User: The target is an ATPase dynein-related AAA domain-containing protein from unclassified Caudoviricetes.

Target sequence, possibly a single domain: MKEKILIIGRPGTGKTDLANVLAELMNYNLVEEVPSAQWLFVNAKPRTVYVSNSITRAEATVYLKDFTVIAVSNL

Starting nanobody binder, numbered sequentially along the chain: QLQLVESGGGLVQAGGSLRLSCTASGSAYWMGWFRQGPGKEREFVASINWRTGILYYVDSVKGRFTISRDNAKNTLYLQMNSLKSEDTAVYYCAATRDTGGRRSNHWGKGTRVTVSS

Predicted starting complex, target first:
Amino acid sequence: MKEKILIIGRPGTGKTDLANVLAELMNYNLVEEVPSAQWLFVNAKPRTVYVSNSITRAEATVYLKDFTVIAVSNL
Amino acid sequence: QLQLVESGGGLVQAGGSLRLSCTASGSAYWMGWFRQGPGKEREFVASINWRTGILYYVDSVKGRFTISRDNAKNTLYLQMNSLKSEDTAVYYCAATRDTGGRRSNHWGKGTRVTVSS
Repeated sequence: MKEKILIIGRPGTGKTDLANVLAELMNYNLVEEVPSAQWLFVNAKPRTVYVSNSITRAEATVYLKDFTVIAVSNL
Repeated sequence: QLQLVESGGGLVQAGGSLRLSCTASGSAYWMGWFRQGPGKEREFVASINWRTGILYYVDSVKGRFTISRDNAKNTLYLQMNSLKSEDTAVYYCAATRDTGGRRSNHWGKGTRVTVSS
């Protein structure tokens, strides 16, 4: 199964650093500045790491069921 | 060459617990756990930025798994509670070092976890 990853959390939580690590470790593409969960539902590509400051866990649950969702636990 | 050695895998009944360990032969700024279930791609489970202490979990394990570390032993732990059959996988430790602006990635050999009904 191909994997799509979404990293969410507030700005300054290290999401970009994690995204770069994961993209390199897994040989995935990296796309930052994703506009919405609805956009990802329509446009997401396999083997890609996405980063968002604004998508909520609830939105990911509704729209992005086939994503691996990673949220910052210290927030 | 950074070496990563996992341990703690085994057979456990659903609802049970296991603790995985990964000992590194040196320091890394990022360490984490991945897993690969039967017929699946390797997937992210949990990680720590070693320098900041920030923890990340995939949503499906949040509340059940806890990542932690022992800095003196260069050891990363994964405490797995409330195990489900879906958690059956080979669990791999991974680490990233940044030496002189060059990133290097390292994988362990894995430790098998089997969760029976």

All structures and binding outcomes here are computed predictions, not measurements.

The first trial is L55I/N105P. Binder L55, in CDR2, hydrogen-bonds through its backbone to target S73, and N105, in CDR3, rests against target L25. Is it true that the pair would leave binding unaffected?

Advisor: No, binding is predicted to rise, and this variant becomes the template, the design that new replacements build on. I55 keeps the backbone-to-backbone bond with target S73, and P105 stays against target L25. Binder Y56 gains contact with target I7 and hydrogen bonds to target T13 and K15, while losing one to G14. A better-seated Y56 may explain the gain, but this trial cannot credit either replacement alone.

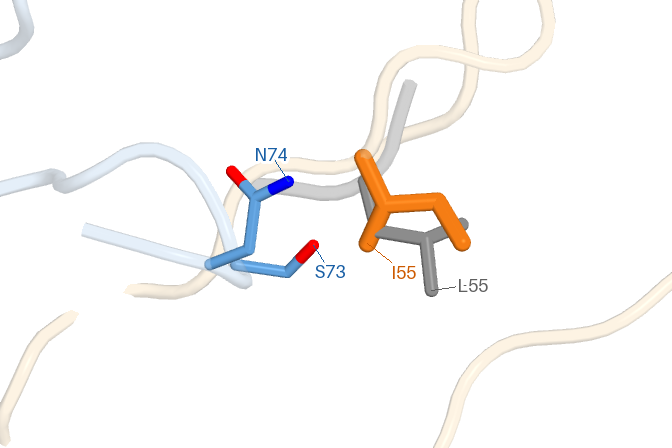
L55I beside target S73 and N74, with the old side chain gray, the new one orange and target residues blue. These views use one predicted model apiece and draw its polar contacts as dashes; a bond that most other predictions lack is treated as absent in the text.

User: Binder I55 lies against target S73, their backbones bonded. Assume I55Y is introduced. Is binding predicted to drop?

Advisor: Yes, it is predicted to drop sharply, so I55 stays. Tyrosine still touches target S73, but the backbone bond disappears, and binder I54 and Y56 lose contacts on either side. The bulky ring probably pushes this stretch out of alignment.

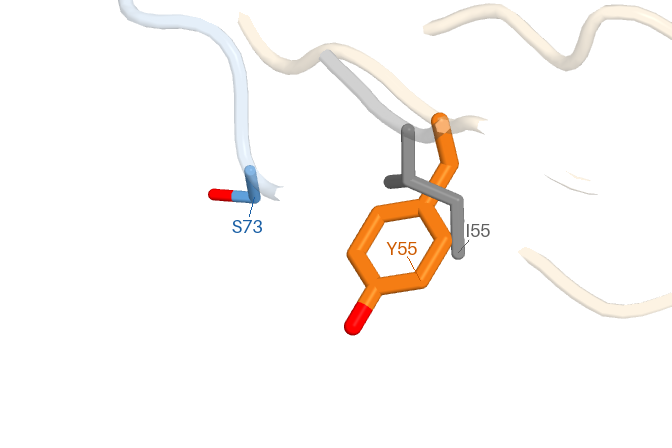
I55Y beside target S73.

User: Binder N49, in CDR2, hydrogen-bonds to D17 on a target helix. Give me a call on N49W: keep, cut, or indifferent?

Advisor: Keep; predicted binding improves, and W49 joins the template. The hydrogen bond gives way to a ring lying against target D17 and L18. Covering this partly nonpolar helix surface is probably worth more than the small polar link.

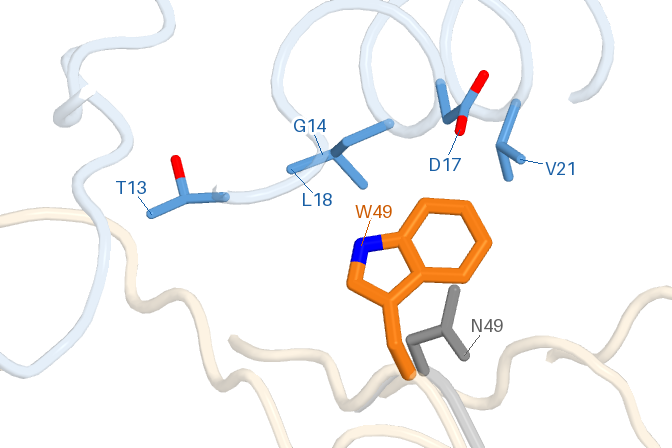
N49W with target T13, G14, D17, L18 and V21.

User: Binder A94, at the base of CDR3, only grazes target L25. Does the A94I variant show enhanced affinity over the template?

Advisor: No, predicted affinity is comparable, and A94 stays. Isoleucine makes fuller contact with target L25, and binder R103 reaches target V21, but binder F34 loses target M26. The gains and the loss may cancel.

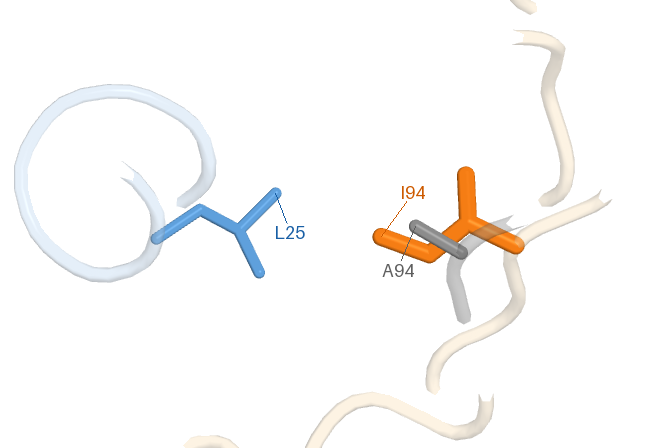
A94I beside target L25.

User: Binder I54, in CDR2, leans on T13 in a target loop. Does I54D reduce binding?

Advisor: Yes, it reduces predicted binding, so it is left out. Aspartate still touches target T13, and the contacts alone do not explain the drop. One possibility is the cost of partly shielding a charge from water without an opposite charge to pair with.

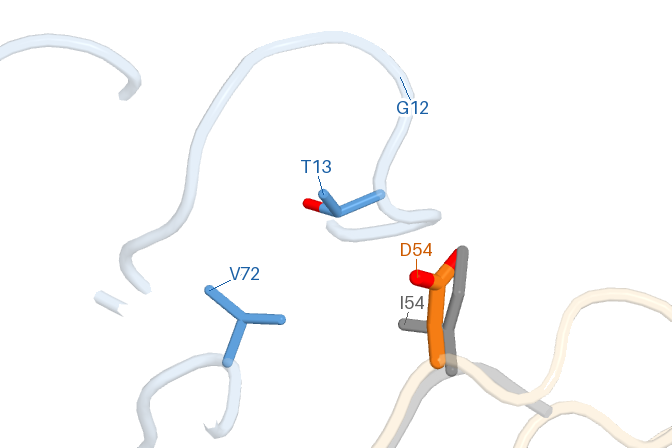
I54D with target G12, T13 and V72.

User: Binder Y56, just past CDR2, sits among target I7, T13, K15, L18, I70, A71 and V72, hydrogen-bonding to T13 and the backbone of K15. Does Y56I weaken binding?

Advisor: Yes, predicted binding falls a long way, and Y56 stays. Isoleucine reaches only target V72, while binder I54 and I55 lose their hold on target T13 and S73. New hydrogen bonds from binder Y29 and W49 to target D17 do not compensate. Being hydrophobic seems insufficient without tyrosine's reach and hydroxyl.

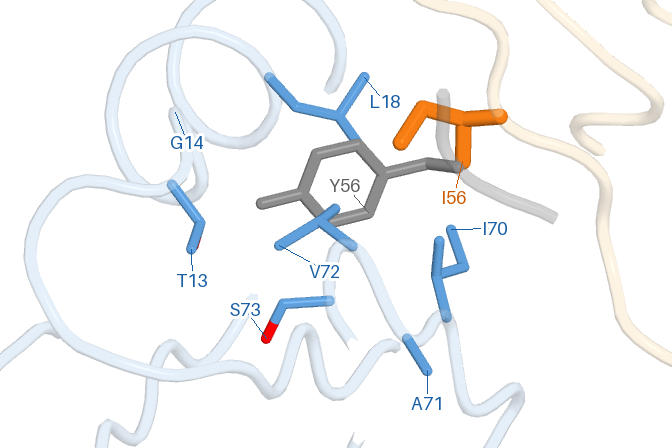
Y56I among target T13, L18, I70, A71 and V72.

User: Binder A94 skims target L25, and D98, in CDR3, has no lasting target contact. Is it true that A94I/D98T would leave binding unaffected?

Advisor: Yes, it is essentially unaffected in the prediction, and neither replacement is adopted. I94 meets target L25, while T98 finds no steady partner. Binder R103 gains a salt bridge to target E24, but binder E41 loses its bridge to target R47, and binder F34 again leaves target M26. It looks like another even exchange.

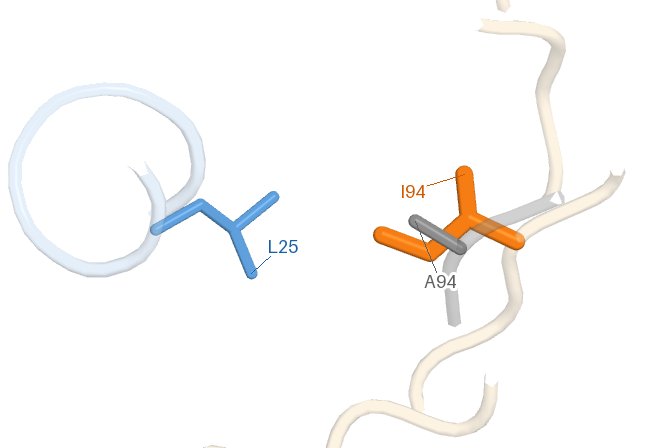
A94I next to target L25.

User: Binder I55 bonds to the backbone of target S73, and Y56 fills the pocket lined by target T13, L18 and I70. Assume I55Q/Y56I is introduced. Is binding predicted to drop?

Advisor: Yes, a large drop is predicted, so the template stands. Q55 has no stable contact, I56 touches just target L18 and V72, and binder Y57 loses its backbone bond to target A71. Y56I is very costly by itself, so glutamine's share is unclear.

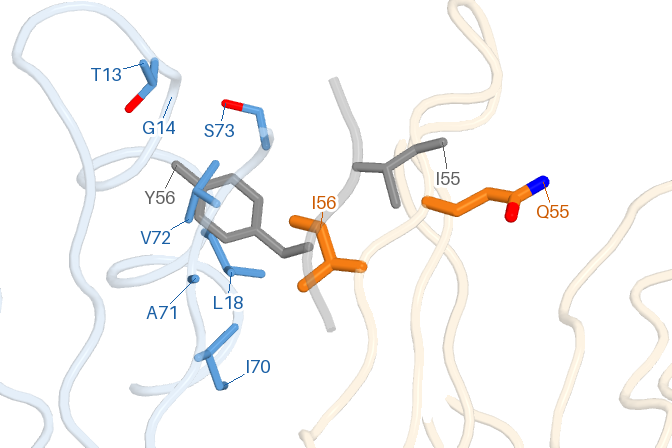
I55Q/Y56I with target T13, L18, I70, V72 and S73.

User: Binder Y56 makes polar links to target T13 and K15 as well as nonpolar contacts. Give me a call on Y56E: keep, cut, or indifferent?

Advisor: Cut; predicted binding worsens greatly. Glutamate touches only target L18 and reproduces none of those hydrogen bonds, and binder I55 comes away from target S73. A carboxylate probably suits this largely nonpolar pocket poorly, and it cannot donate a hydrogen bond as tyrosine can.

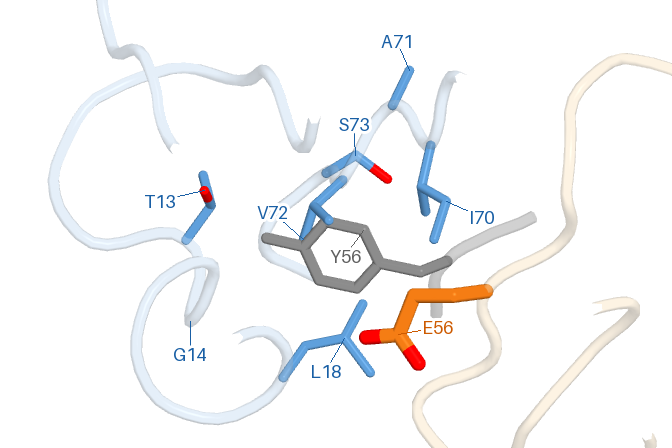
Y56E among target T13, L18, I70 and V72.

User: Binder W30, in CDR1, covers target L18, V21 and L25, while S47, just before CDR2, brushes target L18. Does W30L/S47K show enhanced affinity over the template?

Advisor: No, predicted affinity is greatly diminished, and the pair is dropped. The binder cannot be placed reliably, so its new contacts are unknown. Shrinking the aromatic cover or putting a long, charged lysine beside a leucine could each be responsible.

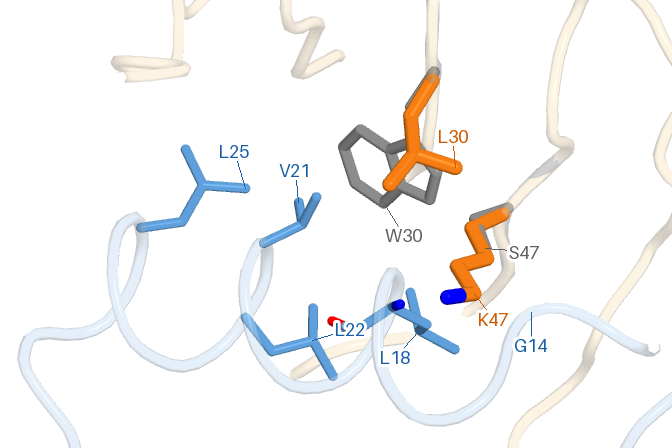
W30L/S47K laid onto the earlier design's pose, with target L18, V21, L22 and L25.

User: Binder Y56 occupies its pocket between target T13 and I70, and R102, in CDR3, has only a glancing contact with target E24. Does Y56K/R102N reduce binding?

Advisor: Yes, it reduces predicted binding severely, and the template is unchanged. Again, no trustworthy arrangement of the complex emerges. Losing Y56 is the likelier cause given the other replacements there, though R102N is not tested separately.

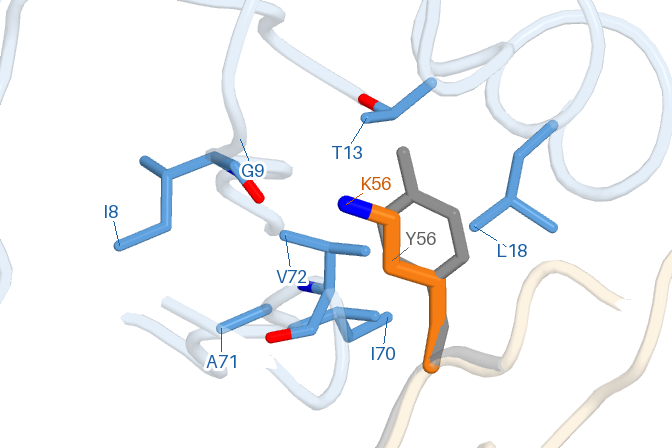
Y56K laid onto the earlier design's pose, with target I8, T13, L18, I70 and V72.

User: Binder T96, in CDR3, sits against target V21. Does T96V weaken binding?

Advisor: No, binding looks unaffected in the prediction, and T96 stays. Valine makes light contact with target V21 and L25. The two side chains are similar in shape, and swapping a hydroxyl for a methyl apparently buries little extra surface.

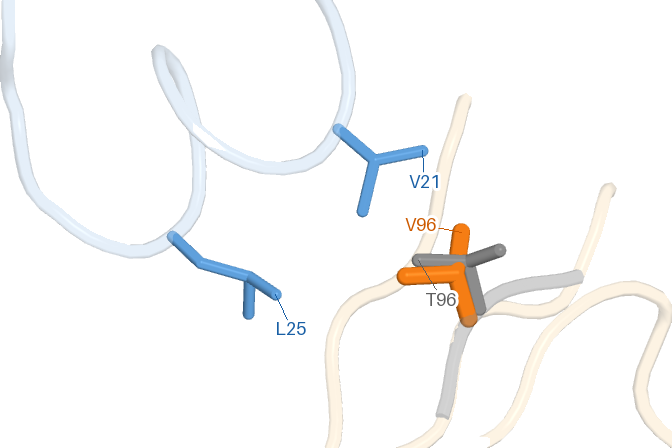
T96V with target V21 and L25.

User: Binder T52, in CDR2, has no persistent contact with the target. Is it true that T52S would leave binding unaffected?

Advisor: Yes, predicted binding is essentially unaffected, so T52 remains. Serine has no steady partner either, suggesting that the lost methyl lies outside the interface.

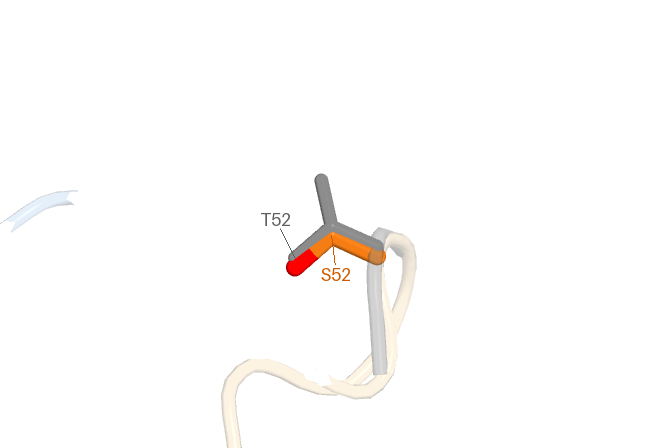
T52S, with no target residue near enough to draw.

User: Binder I55 touches target S73 and pairs with its backbone. Assume I55L restores the original leucine. Is binding predicted to drop?

Advisor: No, it is predicted to stay level, and the template keeps I55. Leucine preserves the backbone bond, which may matter more than the choice between these similar side chains. Elsewhere, binder S104 bonds to target E24 and binder P105 reaches target V21. The result hints that N105P drives the first trial's gain, although the template now also carries W49.

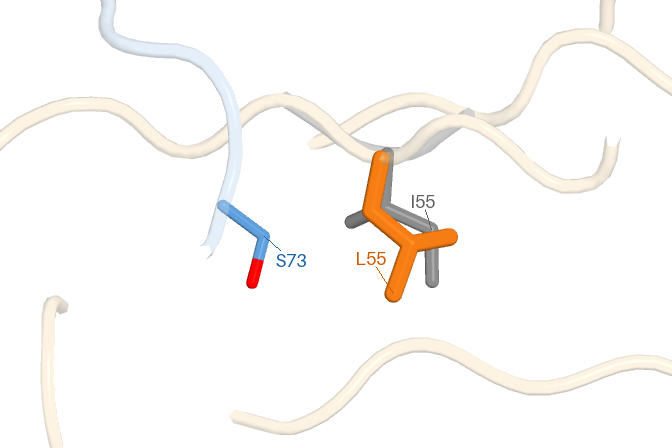
I55L beside target S73.

User: Binder W49 lies across target D17 and L18. Give me a call on W49Q: keep, cut, or indifferent?

Advisor: Cut; predicted binding is far worse. Glutamine hardly reaches target D17 and loses L18, and a new hydrogen bond from binder Y29 to target D17 does not make up for it. With asparagine also trailing tryptophan, this site seems to favor a broad ring over a polar amide.

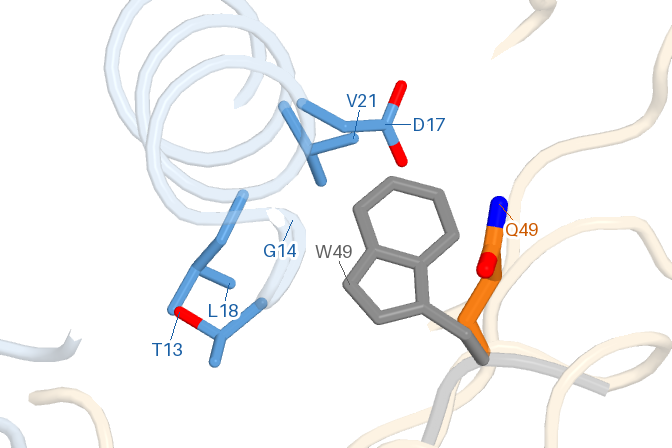
W49Q with target G14, D17, L18 and V21.

User: Binder T52 has no regular partner on the target, and binder A94 only just reaches target L25. Does T52S/A94I show enhanced affinity over the template?

Advisor: No, predicted affinity is comparable, as with each replacement alone, and neither is adopted. S52 still makes no lasting contact. I94 presses against target L25, but binder F34 loses target M26 and binder E41 loses its salt bridge to target R47, which may offset the added nonpolar contact.

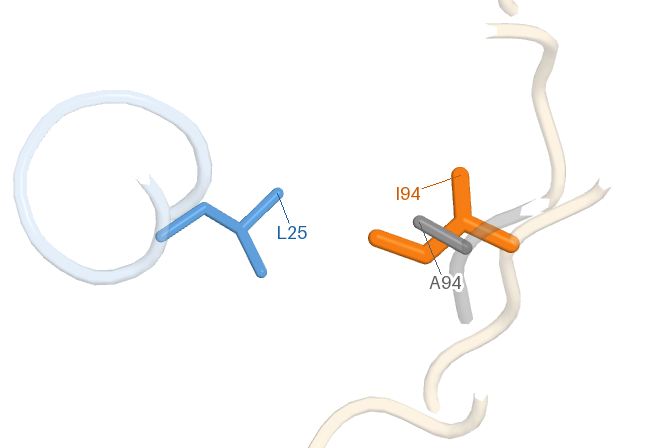
A94I alongside target L25.

User: Binder W49 covers target D17 and L18, and I54 rests on target T13. Does W49N/I54N reduce binding?

Advisor: Yes, it greatly reduces computed binding, and neither is kept. N49 recovers its hydrogen bond to target D17, but N54 scarcely meets target T13, and binder I55 loses its backbone bond to target S73. Both replacements remove nonpolar surface, and the earlier results at these positions suggest that both may contribute.

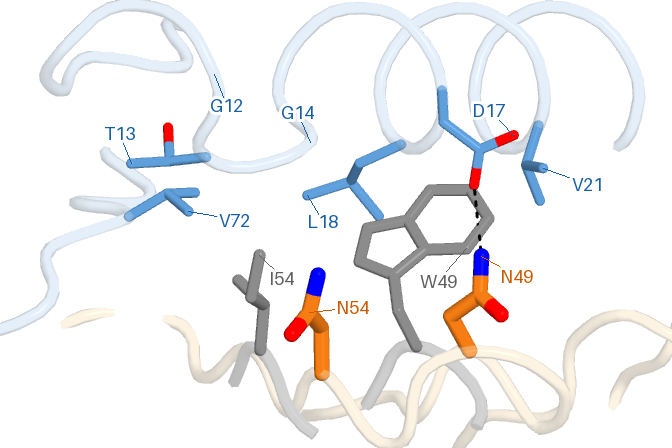
W49N/I54N with target T13, G14, D17, L18 and V72.

User: Binder I55 holds target S73, while R102 just brushes target E24. Does I55M/R102Y weaken binding?

Advisor: No, it strengthens predicted binding, and both replacements enter the template. M55 preserves the contact and backbone bond with target S73, while Y102 settles against target D17 and N20. Binder W49 also gains target G14, and binder P105 gains target V21. Wider coverage of the helix is a plausible reason, but neither replacement is tested alone.

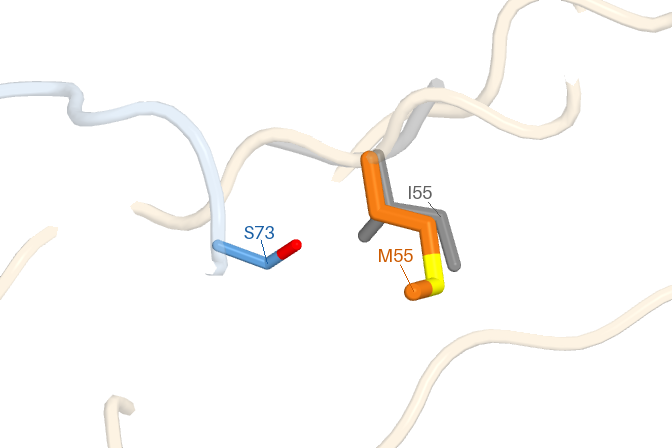
I55M beside target S73.

User: Binder A94 is at the edge of contact with target L25, and Y102 lies on target D17 and N20. Is it true that A94R/Y102I would leave binding unaffected?

Advisor: No, modelled binding drops steeply, so the template stands. R94 still only grazes target L25. I102 contacts target L25 instead of D17 and N20, binder P105 loses target V21 and E24, and binder W49 loses target G14. CDR3 appears to rearrange, perhaps from the lost ring, the bulky charge at its base, or both.

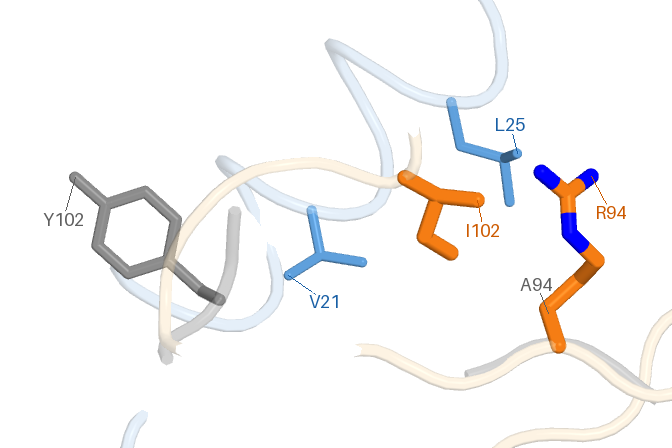
A94R/Y102I with target V21 and L25, the old binder laid onto the new pose.

User: Which design is best overall?

Advisor: The one carrying N49W/L55M/R102Y/N105P, which is predicted to bind far better than the start.

Its sequence: QLQLVESGGGLVQAGGSLRLSCTASGSAYWMGWFRQGPGKEREFVASIWWRTGIMYYVDSVKGRFTISRDNAKNTLYLQMNSLKSEDTAVYYCAATRDTGGYRSPHWGKGTRVTVSS

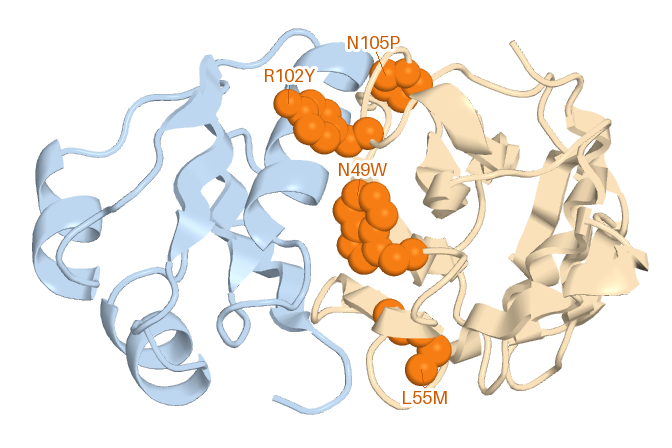
The whole final complex, with the target pale blue, the binder pale orange and side chains that differ from the start as orange spheres.

User: What does this target want from a binder?

Advisor: The predictions favor aromatic side chains against the target's helix and the pocket beside it. The clearest cases are binder Y56, combining nonpolar contact with hydrogen bonds to target T13 and K15, and binder W49, covering target D17 and L18. Between them, isoleucine is favored at 54, while leucine, isoleucine or methionine at 55 preserves the backbone bond to target S73.

Binder W30 and P105 cover the target's V21 and L25 patch, and binder Y102 extends the interface to target D17 and N20, though support for these comes only from paired replacements.

The predictions disfavor aliphatic or charged residues at binder position 56, amides at 49, aspartate at 54 and tyrosine at 55, as well as W30L/S47K and A94R/Y102I. T52S, A94I and T96V offer no predicted gain, nor does adding D98T to A94I.